# Mutating a nanobody against an FCP1 homology domain

The target was a bacterial FCP1 homology domain-containing protein.

Target sequence: MNIFFDVDQTLLHSEATEWHLRPGVREVFECLKSMGHTLYIWTASGEMHARRLVDRYDLHDLVSGCFDKDPVTAPLLPDIVVDDDEFLVEKYTGFLVEQYRVPNPSDRELYRALDYIKSGAIQNF

Starting nanobody, numbered sequentially rather than by an antibody scheme: QLQLVESGGGLVQAGGSMRLSCAASRNISGYLMGWHRQAPGKQRELVAKISILLANYADSVKGRFTISRDNTKNTVYLQMNSLKVEDTAVYYCAARKLNSVEVYWGQGTQVTVSS

A model of the two together, with the target as the first chain:
């Protein structure tokens, strides 16, 4: 399935020019890819912001594309959305994460998203 | 614990209309709501579902059935028009909270379409 991750407050907290990646990004992406999913990153901040995230944290081996959150320019529709935006998660189906507003090494929201996707709950309604 | 109670079922002639209601025991904001049906000898199937943003329908009912919700009344509706004999089934209301694996089910209401 095609899984789309939001950037800001989902994968990343940024404060001025400092970036703080949410715990578990690489591990969760590796697990989802090993299950046969295809991973994408999208953001309202534009495709280049998503590309800079991938470059900064060396995620090229795991992420198949970066897009602006614009349905006109997106080449494909999400099957699953992992996002802090309740409307997008309800629109496309997926997992709503708590906003990542401060660095928190104990944050487990991405692991909860992984567990939810593994459960099959999305397909079973 | 969310409880769901369906009403509005009964006997109707083919080509007729019927409206089902599903009353929830508490606020349904943030719930994905749906109608499923089970005909005799068949598996339960999704008929329609509605989130805050979108409604989706099974192909067999598109253009004939309309799902709607009124969160102020904690109620979900299924308007069924142009009913066919093959729509005869027990209709179940279902709910799932965002991020939950648990699905709540109503007891079901019988819909019988006579030719």
């Amino acid at each position: 399935m095609n899984i789309f991750f939001d950037v800001d407050q989902t994968l990343l907290h940024s404060e001025a020019t400092e970036w703080h990646l949410r715990p578990g990004v690489r591990e969760v992406f590796e697990c989802l890819k090993s299950m046969g999913h295809t991973l994408y990153i999208w953001t309202a901040s534009g495709e280049m912001h998503a590309r800079r995230l991938v470059d900064r944290y060396d995620l090229h081996d795991l992420v198949s594309g970066c897009f602006d959150k614009d349905p006109v320019t997106a080449p494909l529709l999400p099957d699953i959305v992992v996002d802090d935006d309740e409307f997008l998660v309800e629109k496309y189906t997926g997992f709503l994460v708590e906003q990542y507003r401060v660095p928190n090494p104990s944050d487990r929201e991405l692991y909860r998203a992984l567990d939810y996707i593994k459960s099959g709950a999305i397909q079973n309604f | 614990q969310l409880q769901l109670v369906e009403s509005g079922g009964g006997l109707v002639q083919a080509g007729g209309s019927m409206r089902l209601s599903c009353a929830a025991s508490r606020n349904i904001s943030g719930y994905l709501m749906g109608w499923h049906r089970q005909a005799p000898g068949k598996q339960r199937e999704l008929v329609a579902k509605i989130s805050i943003l979108l409604a989706n329908y099974a192909d067999s009912v598109k253009g004939r059935f309309t799902i709607s919700r009124d969160n102020t009344k904690n109620t979900v509706y299924l308007q069924m028009n142009s009913l066919k004999v093959e729509d005869t089934a027990v209709y179940y209301c279902a709910a799932r909270k965002l991020n939950s694996v648990e699905v709540y089910w109503g007891q079901g209401t019988q819909v019988t379409v006579s030719s």

All structures and binding effects described here were computed rather than measured, so however reasonable they look, they remain predictions.

## Around the target's terminal phenylalanine

Round 1 tried G34→F in CDR1, where the glycine only grazed target F125. Predicted affinity decreased, and the starting design remained the reference, the best design so far. The variant could not be placed reliably on the target, perhaps because a ring at this position took up space that F125 needed.

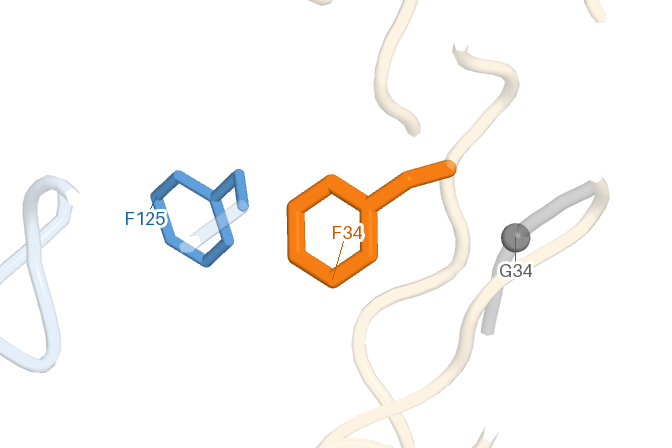
G34→F beside target F125, with the old residue in gray, the new one in orange and the target in blue. Each close-up shows one of several predicted models, with close polar atoms joined by dashes; only those that persist from model to model count as bonds in the text.

Round 2 made A95→W/N99→Y/S100→W in CDR3. A95 brushed target F125, N99 lay against target F95 and L96 and hydrogen-bonded to the latter's backbone, and the S100 backbone bonded to target Y116. Computed binding went down sharply, and no dependable pose emerged. Three new aromatics may have overcrowded the loop, although none could be blamed individually.

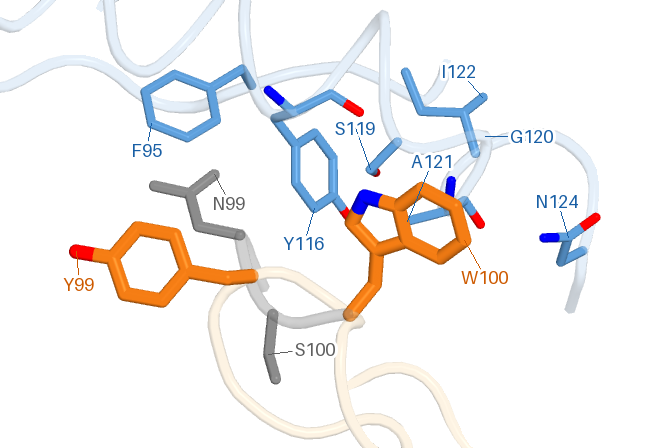
N99→Y/S100→W laid onto the earlier pose, near target F95, Y116 and A121.

In round 3 the mutation was V103→I, at a CDR3 position resting against target F125. Predicted affinity increased, and the variant became the reference. Isoleucine kept the same partner, so its extra carbon probably just filled the space beside the ring more completely.

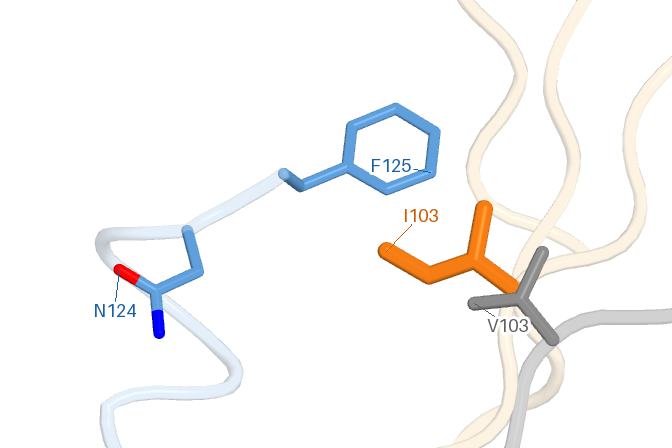
V103→I next to target N124 and F125.

Round 4 paired L54→I/R96→L. In CDR2, L54 contacted target K91 and Y92; in CDR3, R96 lay on target F125 and hydrogen-bonded to the backbone of target A121. Computed binding went up by a large margin, and both mutations were carried forward.

The binder's new L96 nestled among target A121, I122 and F125, a nonpolar patch that plausibly suited leucine better than a charged arginine. I54 now met target L77 and Y92, while binder I52 and L53 gained main-chain hydrogen bonds to the backbones of target E90 and K91, respectively. Either site, or both, could have supplied the gain.

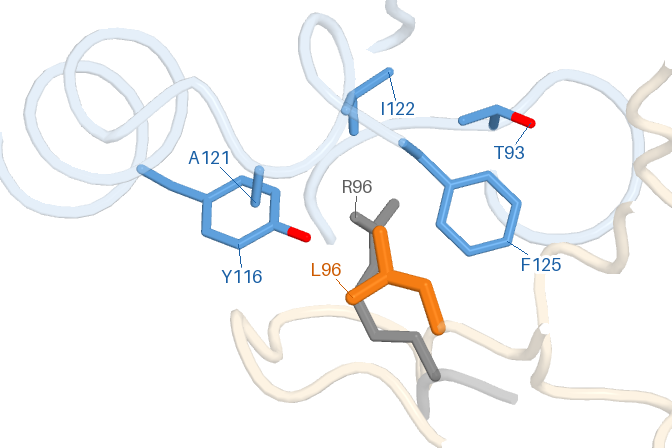
R96→L among target Y116, A121, I122 and F125.

## CDR3 and its surroundings

Round 5 introduced A95→L/L96→F/S100→V. Binder A95 had skimmed target F125, binder L96 had filled the A121/I122/F125 patch, and the S100 backbone had bonded to target Y116. The result was a steep decrease in predicted affinity. With no trustworthy pose to inspect, crowding by the larger side chains was only a guess.

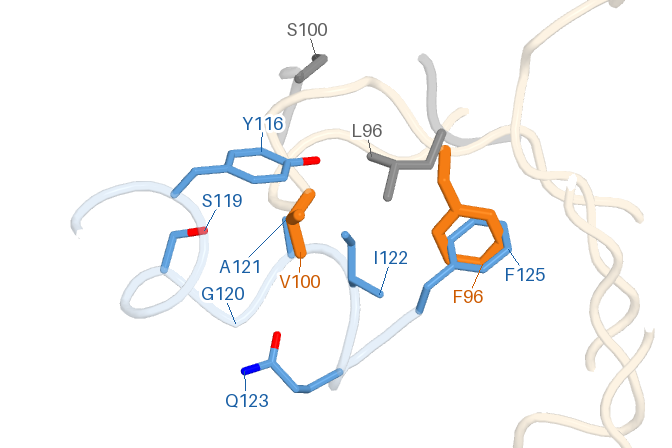
L96→F/S100→V superimposed on the earlier pose, with target Y116, A121, I122 and F125.

Round 6 combined A94→W/L96→F/N99→M. Binder A94 and L96 both bordered target F125, and N99 held the target strand at F95 and L96. Computed binding again went down heavily, leaving the pose uncertain. Phenylalanine at binder position 96 was a suspect in both rounds, but tryptophan's bulk or methionine's inability to replace the asparagine hydrogen bond could also have been responsible.

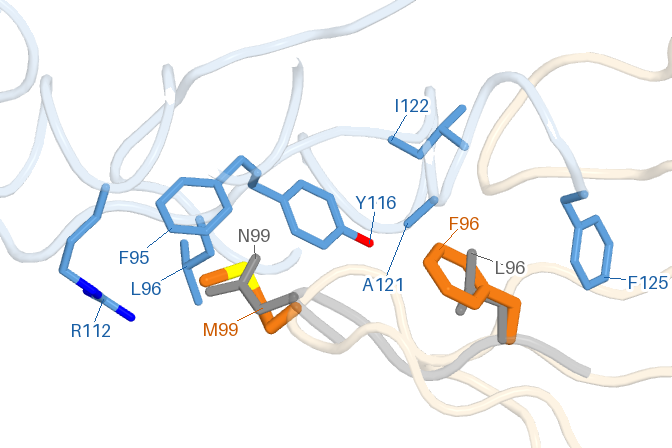
N99→M/L96→F laid onto the earlier pose, near target F95, L96, Y116 and F125.

Round 7 spread Y31→M/A55→P/K97→R across the three CDRs. Y31 and A55 had no lasting contact with the target, and K97 only just reached target Y116. Predicted affinity was essentially unchanged, so the reference stayed. The new side chains were equally peripheral, and small gains and losses of contact along CDR2 may have cancelled out.

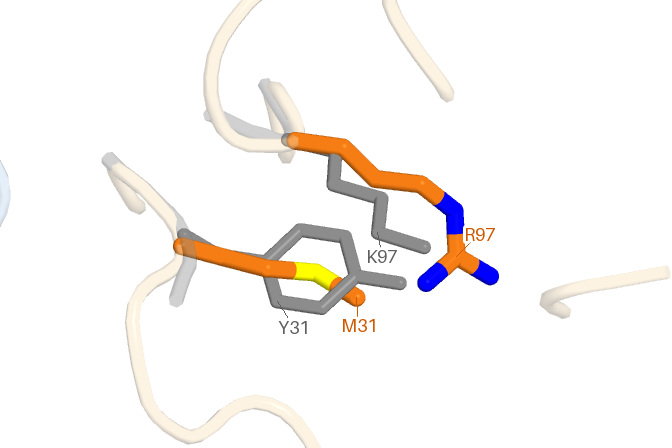
K97→R/Y31→M, with no target residue close enough to be drawn.

## The CDR2 edge and the rim of the F125 pocket

Round 8 tested I54→W, replacing a side chain that sat against target L77 and Y92. Computed binding went down. Tryptophan still reached L77 and added a hydrogen bond to the Y92 backbone, but the main-chain bond between binder I52 and target E90 disappeared. The large ring may have nudged CDR2 out of alignment.

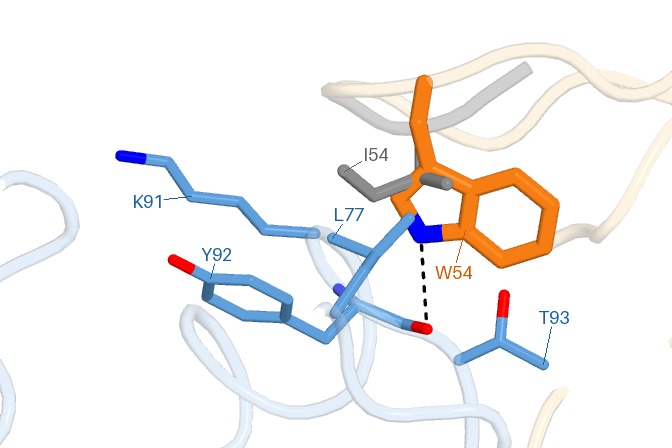
I54→W with target L77, K91, Y92 and T93.

Round 9 made A94→K, where alanine bordered target F125. There was no appreciable change in predicted affinity, and the mutation was not kept. Lysine also lay against F125, presumably through its hydrocarbon stem, and binder H36 and L46 joined it. Those gains may have been offset along CDR3, where L98 traded target E86 and L96 for E90, and V101 left target Y116.

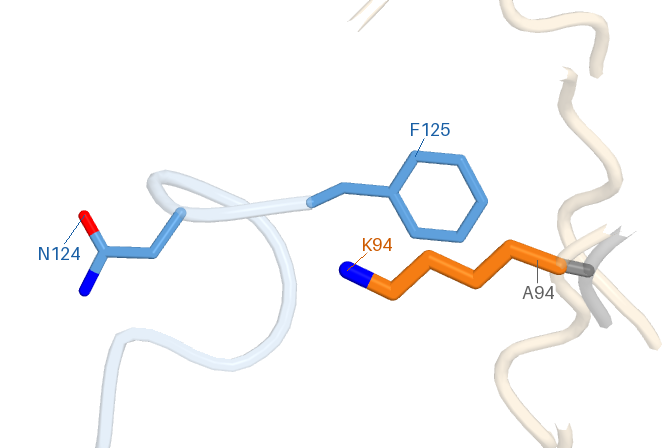
A94→K beside target N124 and F125.

Round 10 brought S29→T/L32→V/K97→D. L32 in CDR1 pressed on target F125, whereas S29 and K97 made only glancing contact with target E90 and Y116, respectively. Predicted affinity decreased greatly, and the complex had no well-defined arrangement. Shortening L32 might have opened the pocket around F125, though the charge reversal at 97 was another candidate.

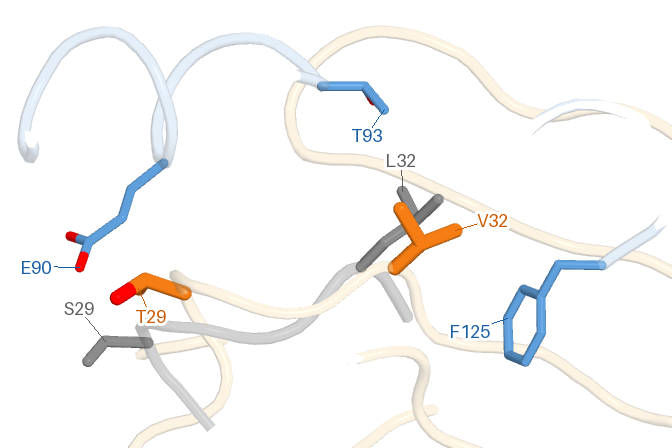
L32→V/S29→T with target E90, T93 and F125.

## CDR2 along the helix from E86 to Y92

Round 11 tried Y31→M/S51→T/V101→P. Y31 had no steady partner, S51 hydrogen-bonded to the backbone of target K91, and V101 leaned on target Y116 and A121. Computed binding went up, making this the new reference.

T51 kept the hydrogen bond and also packed against K91, while P101 made only light contact. Binder I52 and L53 gained target F87, and H36 gained target F125, although the two main-chain bonds from round 4 were lost. Threonine's extra methyl or proline's stiffening of CDR3 could have helped, but neither was tested alone.

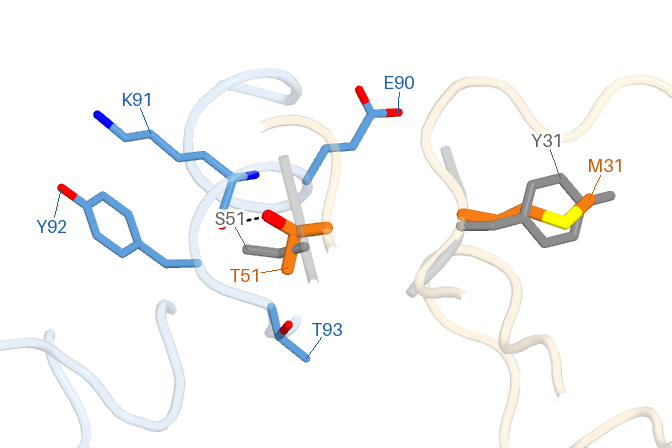
S51→T/Y31→M near target E90, K91, Y92 and T93.

Round 12 made I52→E/L98→P/P101→V. I52 had covered target F87, E90 and K91; L98 had sat among target E86, V89 and L96; and P101 had grazed target Y116, S119 and A121. Predicted affinity decreased. E52 held only E90, through packing and a main-chain bond, and P98 had no stable contact. Giving up two hydrophobic anchors probably outweighed the return of V101 to target Y116 and A121.

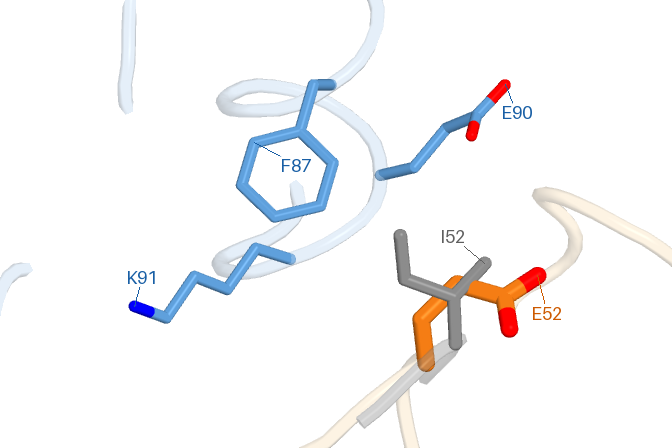
I52→E facing target F87, E90 and K91.

In round 13 came G30→N/I52→D/P101→L. G30 had brushed target E90, I52 had spanned the helix face, and P101 had hovered near target Y116. Computed binding went down markedly. L101 settled onto Y116, but N30 and D52 scarcely reached the helix, and binder L53 lost target F87. As in round 12, an acid at 52 seemed a poor match for a surface presenting a phenyl ring and a glutamate.

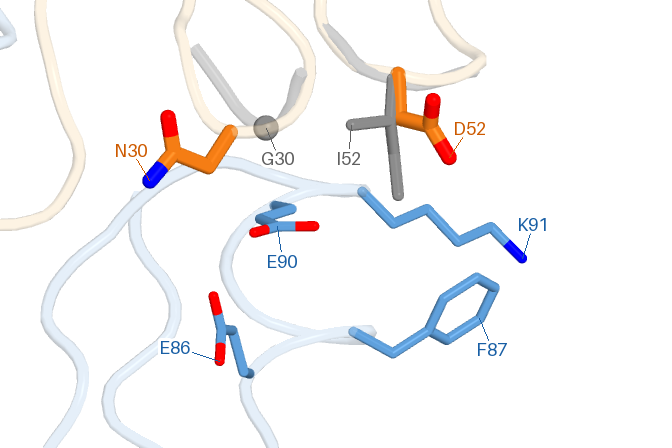
I52→D/G30→N with target E86, F87, E90 and K91.

Round 14 tested I52→Y/L53→D/A95→W. I52 and L53 shared target F87 and K91, I52 also met target E90, and A95 skimmed target F125. A decrease in predicted affinity followed. Y52 retained only F87, and D53 exchanged its packing for a salt bridge to K91, which apparently did not repay the loss; exposed charge pairs often gain little over being solvated. W95 stayed marginal, and the surviving pose suggested that it alone had not unseated the binder in round 2.

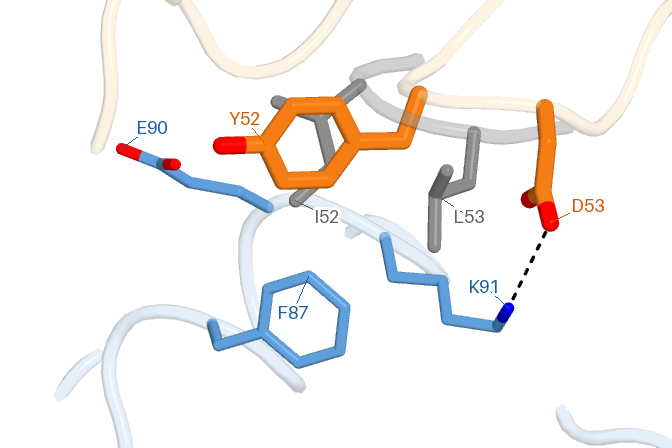
I52→Y/L53→D against target F87, E90 and K91.

## The target's strand and C-terminal end

Round 15 paired K97→M/N99→V. K97 had lightly touched target Y116, and N99 had packed along target F95 and L96 while bonding to the strand's backbone. Predicted affinity decreased sharply. The M97 backbone bonded to Y116, but V99 hardly met the strand, and binder L98 slipped from target E86 and L96 toward E90. Valine has no amide to offer, so losing that hydrogen bond was a likely cause.

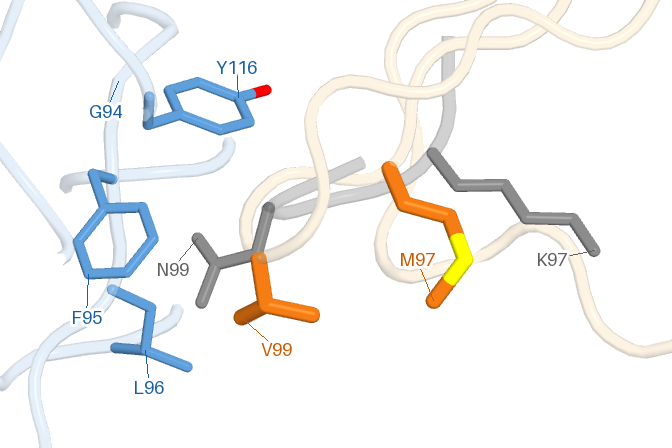
N99→V/K97→M near target G94, F95, L96 and Y116.

Round 16 introduced T51→S/L96→K/P101→V. T51 had both packed against and bonded to target K91, binder L96 had occupied the A121/I122/F125 patch, and P101 had sat loosely by target Y116. Computed binding went down a long way. S51 kept only its hydrogen bond, and V101 regained target Y116 and A121. K96 bonded to Y116 and stayed on F125, but gave up A121 and I122. Like round 4, this suggested that the patch disfavored a charge, though the two reversions may have contributed.

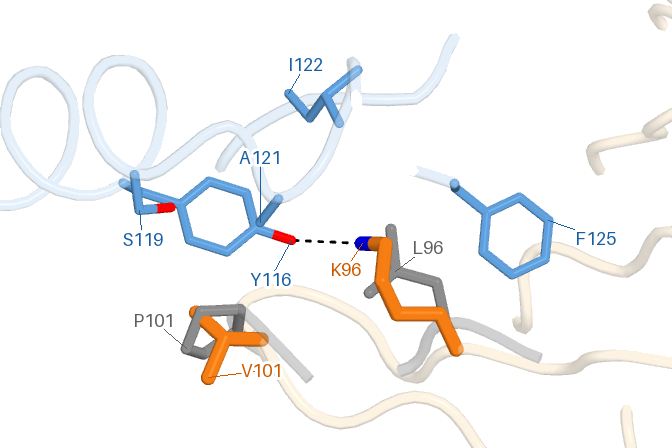
L96→K/P101→V with target Y116, S119, A121, I122 and F125.

Round 17 tried G34→Y, at the glycine just within reach of target F125. Predicted affinity decreased steeply, and no reliable pose was found. Together with round 1, this implied that there was no room here for an aromatic ring.

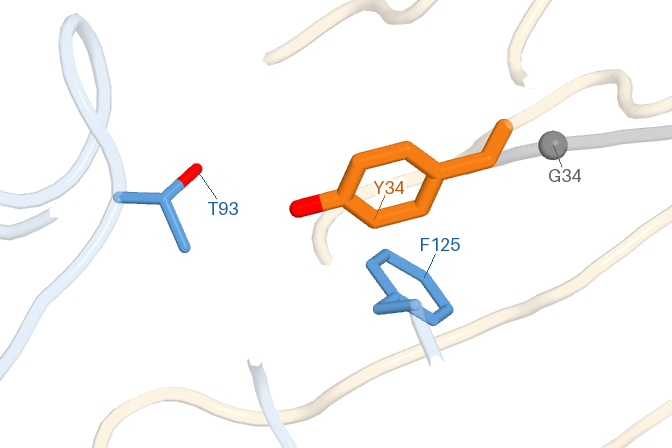
G34→Y beside target T93 and F125.

## The whole interface

The best design was the reference from round 11, carrying Y31→M/S51→T/L54→I/R96→L/V101→P/V103→I. Its predicted affinity was far above that of the starting nanobody, and its interface was modelled with confidence.

Final sequence: QLQLVESGGGLVQAGGSMRLSCAASRNISGMLMGWHRQAPGKQRELVAKITILIANYADSVKGRFTISRDNTKNTVYLQMNSLKVEDTAVYYCAALKLNSPEIYWGQGTQVTVSS

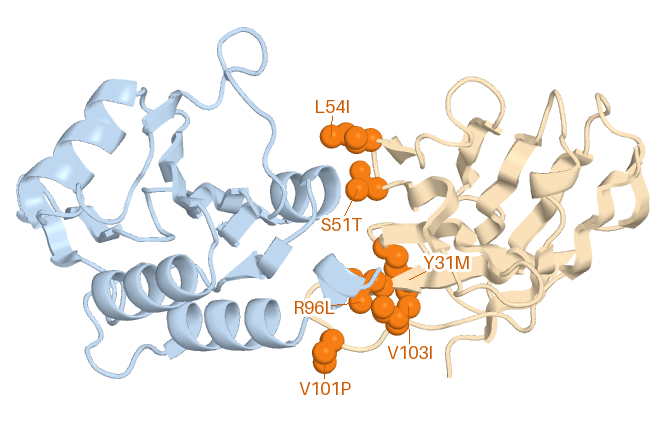
The final complex, with the target in pale blue, the binder in pale orange and side chains that differ from the start as orange spheres.

The predictions favored a snug, largely nonpolar pocket for target F125, lined by binder L32, H36, K49, A94, L96 and I103. Isoleucine at 103 was the only gain traced to a single mutation, while leucine at 96 extended the pocket over target A121 and I122. Glycine at 34 fared better than either aromatic tried there.

Along the target helix, they favored threonine at binder position 51, bonded to the K91 backbone, and branched aliphatic residues at 52 to 54 over target F87, E90, K91 and Y92. In CDR3 they favored leucine at 98 against target E86, V89 and L96, and asparagine at 99 to hydrogen-bond to the strand, with the S100 backbone meeting target Y116.

The clearest things to avoid were aromatics at binder position 34 and tryptophan at 54. On the less direct evidence of combined mutations, the predictions also argued against acids at 52 or 53, a positive charge or phenylalanine at 96, proline at 98, and replacing N99.